Client: The target is a PadR family DNA-binding transcriptional regulator.

Target sequence: MSNSNLIKGSLQTIILKLLEENEKMYGYEITQKVKELTAGEIKITEGALYPALHKLEAEGLLTTEIQQVDNRVRKYYSLTKDGQKEVSSKLAELQAFVENMQRIINPGLKPELGF

Starting minibinder: QEEEEEEELSLIEKKVRELEKEVDELFREIKEKGFYDEDIEDMLSYFEEIKEDILIAIENKDLEIAIEYLAELESILLDIDDYLKEKIREAEAQ

Predicted starting complex, target first:
């Protein structure tokens, strides 16, 4: 079991955040950006990434565009207007979850009221 | 109309077989250079999954779905090509 199991519950939010910061991205680019941001500690597989992208697209939060690369095509993903509105809410939910996990993991680092 | 769609489905299947050969060649190069790992295994597994979805769409004569999945299959092949290029670049920097 790798860190990929821990990240699957937040994968949609991670995708939305990356697409908010980068106008459009293709799948491998998304996996590499997560790897870069986490110094290789978190790897998102394409087998997990693409179903998450398809679900966000089906929900109307992403759109795709096809670009020709020589004799092949590459699919790019970008936020829709609804996706742009949804990013802040999903990030707040994730941040609250992380803060609650920190409370569980480090419940008494400062038991006295003096800080 | 129907005859034209069946001809297009046949061309899509031919393209799938060409992409399959291209992936096999990329995988052979990756193995020969010692770049094999779990990341490429995942990419190949997903490539195979989408390939099977295209073949099912062709069997069902669903041209629109076959075209959509073919575009994804080509994009995955480009991901594998990007993976190989990155591994070569990293090895040359060492």
């Amino acid at each position: 079991m790798s860190n990929s199991n821990l990240i699957k519950g937040s994968l949609q939010t991670i995708i939305l955040k990356l697409l908010e910061e980068n106008e459009k991205m293709y799948g491998y680019e998304i996996t590499q950006k997560v790897k870069e941001l986490t110094a290789g500690e978190i790897k998102i597989t394409e087998g997990a990434l693409y179903p998450a992208l398809h679900k966000l697209e089906a929900e109307g939060l992403l759109t795709t565009e096809i670009q020709q690369v020589d004799n092949r095509v590459r699919k790019y993903y970008s936020l829709t207007k609804d996706g742009q509105k949804e990013v802040s809410s999903k990030l707040a939910e994730l941040q609250a979850f992380v803060e609650n996990m920190q409370r569980i993991i480090n419940p008494g680092l400062k038991p006295e009221l003096g800080f | 109309q129907e005859e034209e769609e069946e001809e297009e489905l046949s061309l899509i299947e031919k393209k799938v077989r060409e992409l399959e050969k291209e992936v096999d060649e990329l995988f052979r190069e990756i193995k020969e250079k010692g770049f094999y790992d779990e990341d490429i295994e995942d990419m190949l597994s997903y490539f195979e999954e989408i390939k099977e979805d295209i073949l099912i769409a062709i069997e069902n004569k669903d041209l629109e779905i076959a075209i959509e999945y073919l575009a994804e299959l080509e994009s995955i092949l480009l991901d594998i090509d990007d993976y190989l290029k990155e591994k070569i670049r990293e090895a040359e920097a060492q």

Consultant: All structures and binding outcomes here are computed predictions, unconfirmed by measurement.

Client: Does the binder variant E74D+S75D+D79S+E86S bind more tightly than the start?

Consultant: No, predicted binding is weaker. Binder D74 gains a salt bridge to target R72, but S79 loses the bonds to target Y50 and R74, and S86 lets go of target Y28. Those losses may outweigh the gain, though no change is isolated.

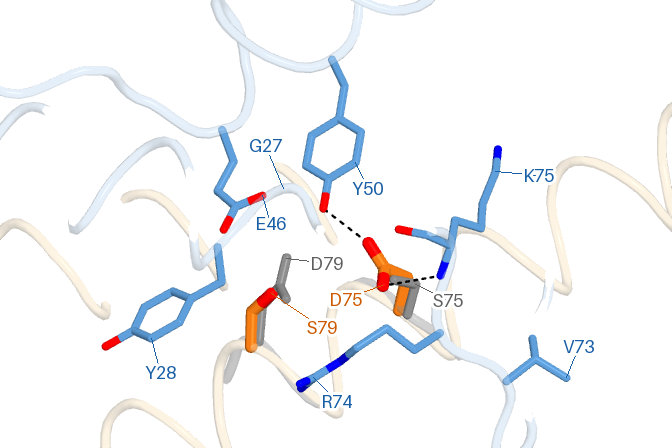
S75D+D79S near target Y28, Y50 and R74, with old side chains gray, new ones orange and target residues blue. Throughout, dashed lines are the polar contacts of just the one model drawn; the description keeps to bonds found in a majority of the models.

Client: Is E13R+L19I+E74S+S75D bad news for binding?

Consultant: No, predicted binding rises, making this the running best. Binder D75 adds a salt bridge and backbone hydrogen bond to target R74, while S74 keeps the bond to target V73's backbone. Binder R13 and I19 make no steady target contact. Any of the four could contribute.

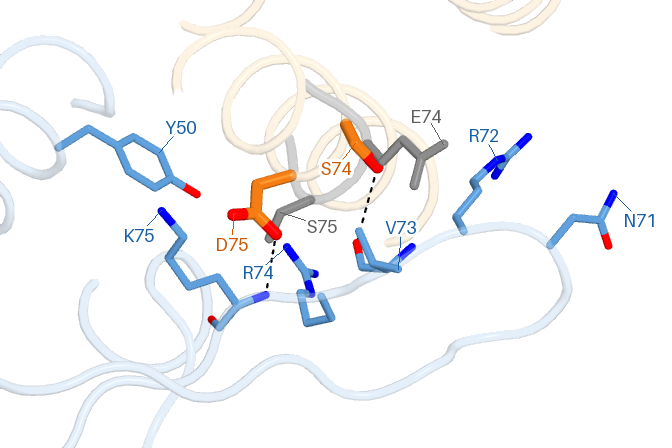
E74S+S75D beside target V73, R74 and K75.

Client: Is M43E+L78F+D79K+Y83A at least as good as the running best?

Consultant: No, it is predicted to fall far short, with no reliable bound arrangement. Charge repulsion is plausible: lysine replaces the binder aspartate paired with target R74, and glutamate replaces the methionine against target E46.

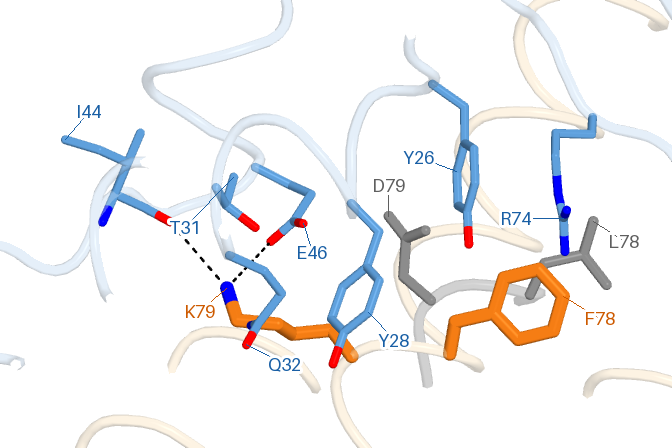
L78F+D79K with target Y28, E46 and R74.

Client: Characterise the effect of Y46L+D75H+D82L+Y83T.

Consultant: Strongly unfavourable in the prediction, and the binder's placement is uncertain. The changes remove two acidic partners of target R74 and the aromatic ring lying against target G47 and Y50, any of which might matter.

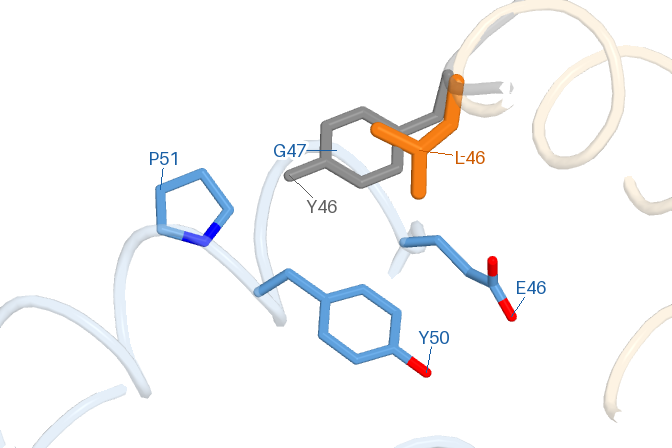
Y46L overlaid on the earlier design's pose, near target E46, G47 and Y50.

Client: Tighter or looser after E72P?

Consultant: Much looser, as modelled. Binder E72 rests against target Y50 and hydrogen-bonds to target H54; proline does neither. Lacking a backbone amide hydrogen, it may also distort the binder's third helix.

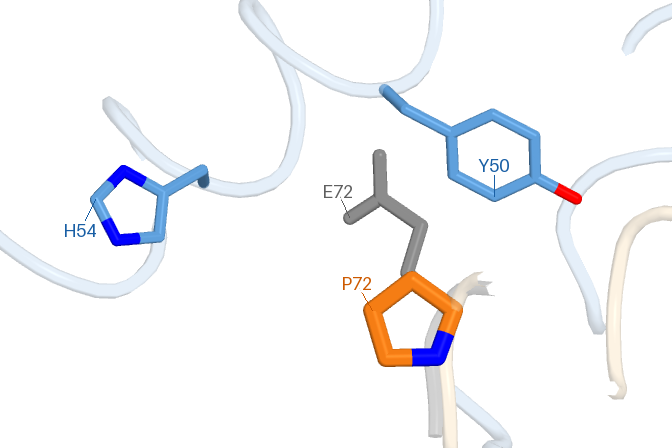
E72P beside target Y50 and H54.

Client: Does D42N+M43L+E72D+D79N bind more tightly?

Consultant: No, computed binding is weaker. Binder L43 loses methionine's contact with target Y28, and N79 trades the salt bridge to target R74 for a hydrogen bond. Binder D72 still reaches target H54. Reduced packing and negative charge could both contribute.

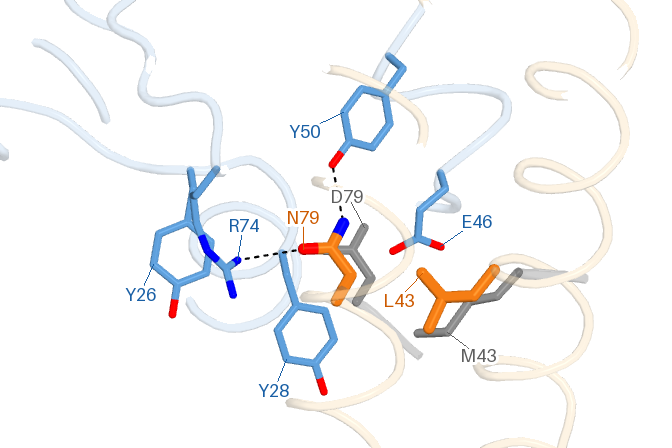
M43L+D79N near target Y28, E46 and R74.

Client: Does D75S hurt?

Consultant: No, the prediction is neutral, and D75 stays. Serine loses the salt bridge to target R74 but still bonds to target K75's backbone, while binder E72 gains a salt bridge to that lysine. This reversal suggests S75D alone does not explain the earlier gain.

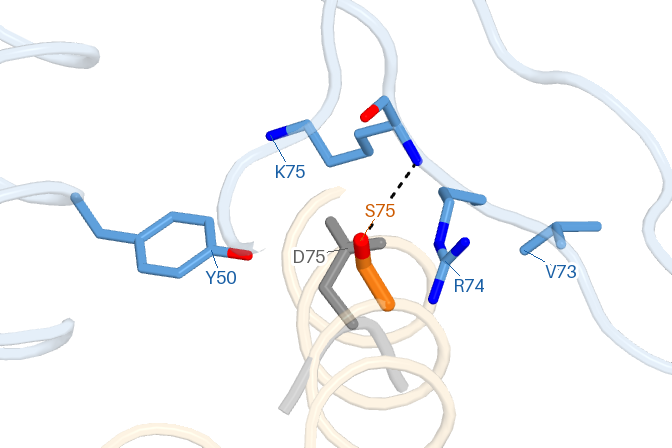
D75S beside target V73, R74 and K75.

Client: Does A71I measure up to the running best?

Consultant: Yes, it is predicted to surpass it, and is carried forward. Alanine at this third-helix position makes no steady contact, whereas isoleucine reaches I66 and V73 on the target's strands. The larger side chain probably helps by burying their hydrophobic surface.

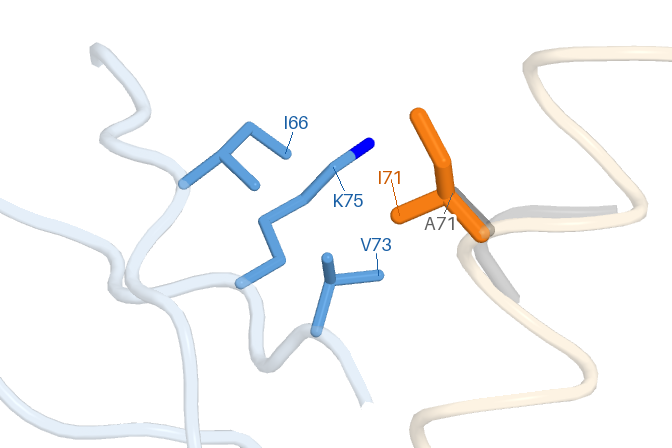
A71I near target I66, V73 and K75.

Client: What is the effect of Y83F?

Consultant: Neutral: predicted binding is about the same, so Y83 stays. Either ring only grazes target Y28, which suggests the binder's hydroxyl adds little.

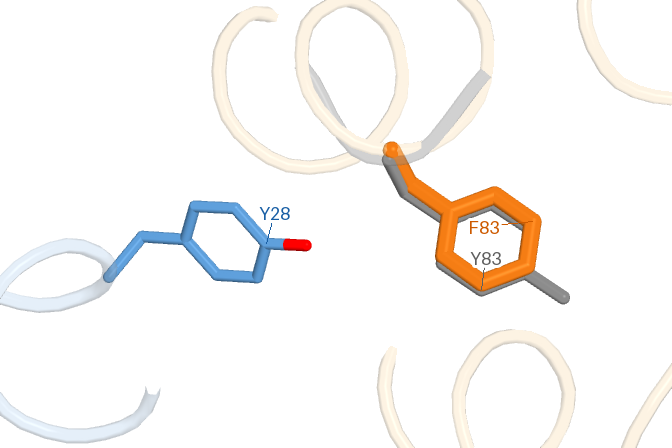
Y83F beside target Y28.

Client: Tighter or looser with M43V?

Consultant: Far looser, by prediction. Methionine reaches from the binder's second helix to target Y28 and E46; valine touches only the latter, and binder D42 also loses target T45. The short, branched side chain probably cannot fill the space.

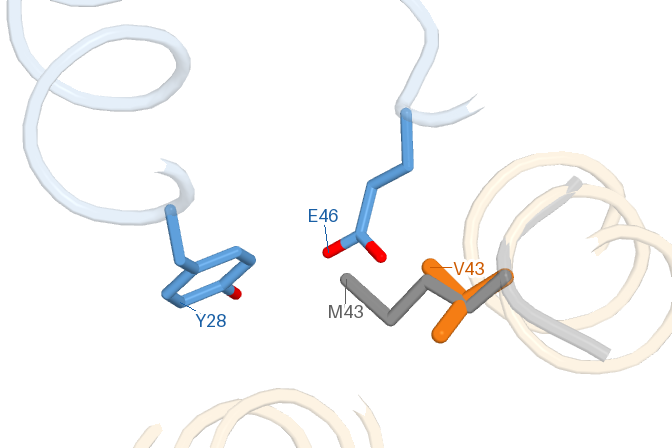
M43V near target Y28 and E46.

Client: Does E68T+S74L+L78Q+D79Q tighten binding?

Consultant: No, predicted binding is far weaker, with no dependable pose. In the running best, L78 lies against target V69, R72 and R74, and D79 pairs with that last arginine. Glutamines may sacrifice both hydrophobic packing and charge attraction.

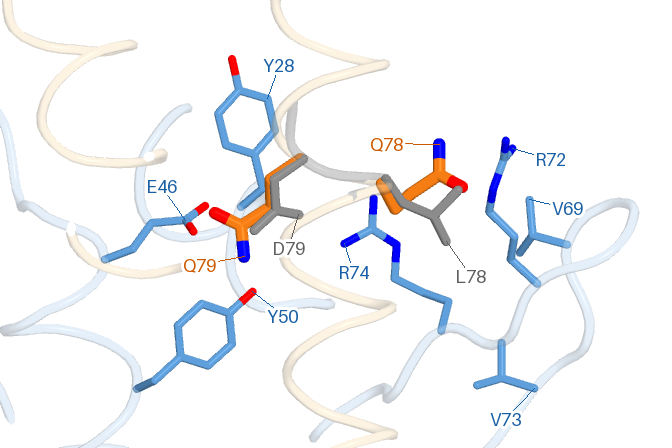
L78Q+D79Q overlaid on the earlier design's pose, near target Y28, V69 and R74.

Client: Is E22Q+D42E+E68D+S74T bad news?

Consultant: No, it is computed as neutral, and is not kept. Binder Q22 loses the salt bridge to target R72, and T74 the bond to target V73. The longer E42 bonds to the backbone of target E46 and G47, perhaps compensating.

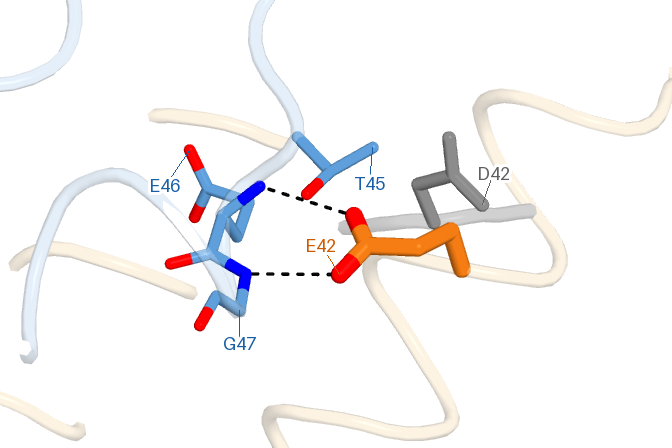
D42E beside target T45, E46 and G47.

Client: Does D42N alone at least match the running best?

Consultant: No, it is predicted to fall short. Both residues touch target T45, and only binder D79's packing against target E46 disappears, so the contacts explain little. Negative charge at binder position 42 may matter.

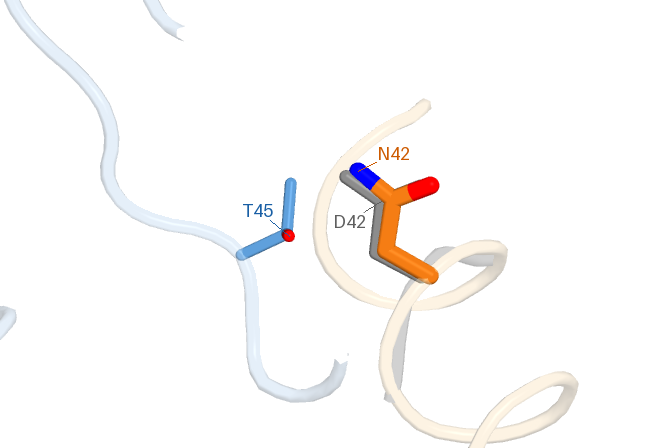
D42N beside target T45.

Client: How would you characterise M43H+D75S+L77Y+D79N?

Consultant: Very unfavourable for predicted binding. Binder H43 and Y77 keep their positions' packing partners, but S75 and N79 each give up a salt bridge to target R74. Since D75S alone is tolerated earlier, the other changes or the combined loss seem likelier causes.

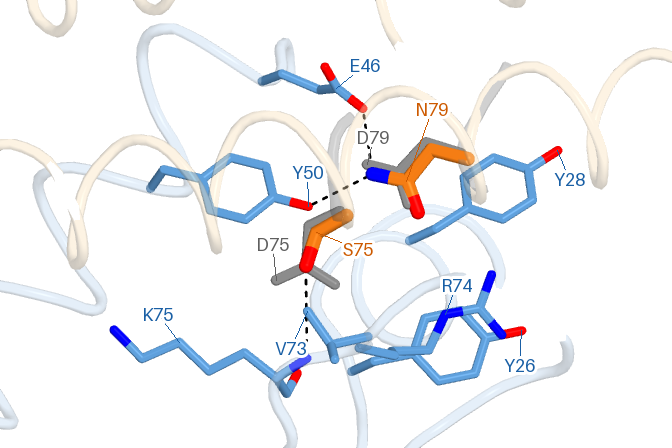
D75S+D79N near target Y28, E46 and R74.

Client: Tighter or looser after I76L?

Consultant: Neither, really, in the prediction, so I76 stays. Isoleucine just brushes target E46, while leucine settles against target Y50. An added contact need not bring a benefit.

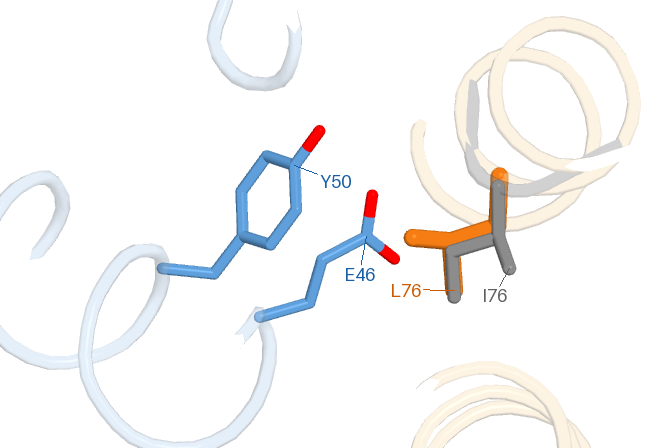
I76L near target E46 and Y50.

Client: With binder I71 now present, does E72P bind more tightly?

Consultant: No, modelled binding is again far weaker. Proline loses the contacts with target Y50 and H54, and the neighbouring isoleucine apparently cannot make up for it.

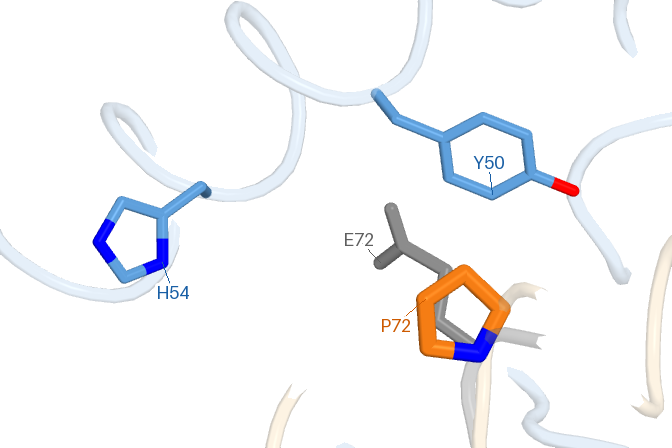
E72P with target Y50 and H54.

Client: Does binding suffer with D75Q?

Consultant: No, it is predicted to hold steady, and D75 stays. Glutamine gives up the salt bridge to target R74 but hydrogen-bonds to the backbone of target V73 and K75, possibly an even trade.

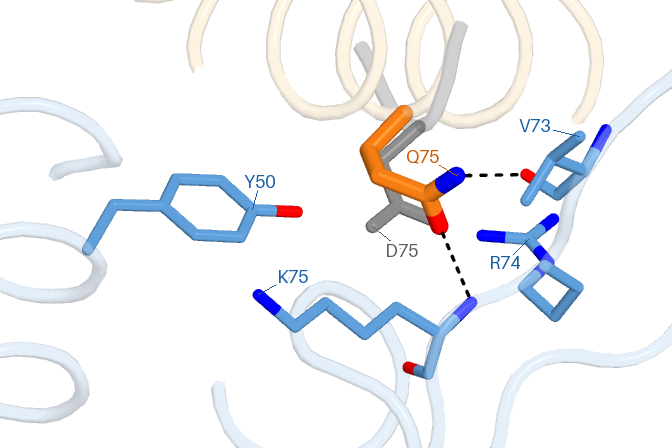
D75Q beside target V73, R74 and K75.

Client: Which design is best overall?

Consultant: The one carrying E13R+L19I+A71I+E74S+S75D, predicted to bind far better than the start, with a confidently modelled interface.

Final sequence: QEEEEEEELSLIRKKVREIEKEVDELFREIKEKGFYDEDIEDMLSYFEEIKEDILIAIENKDLEIAIEYLIELSDILLDIDDYLKEKIREAEAQ

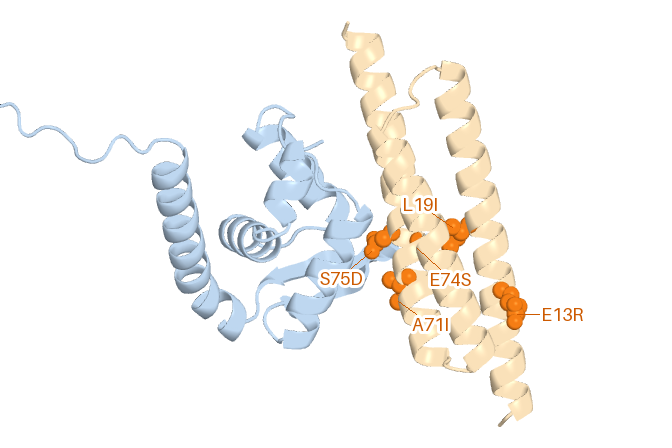
The final complex, with the target pale blue, the binder pale orange and side chains that differ from the start as orange spheres.

Client: What does this target want from a binder?

Consultant: The predictions favour a larger hydrophobic residue, isoleucine, at binder position 71 against target I66 and V73. They also favour methionine's reach at 43 toward target Y28, and an acid at 42. Binder E72 bonds to target H54, though the proline results cannot separate that contact from helix damage.

Evidence from combined changes, which is less certain, supports keeping binder D79 and D82 paired with target R74, aromatic Y46 against target Y50, and hydrophobic L78 on the target's strands. Binder position 75 accepts aspartate, serine or glutamine, while 76 and 83 tolerate conservative changes.

The predictions argue against proline at binder position 72, valine at 43, asparagine at 42, and stripping several acids from around target R74.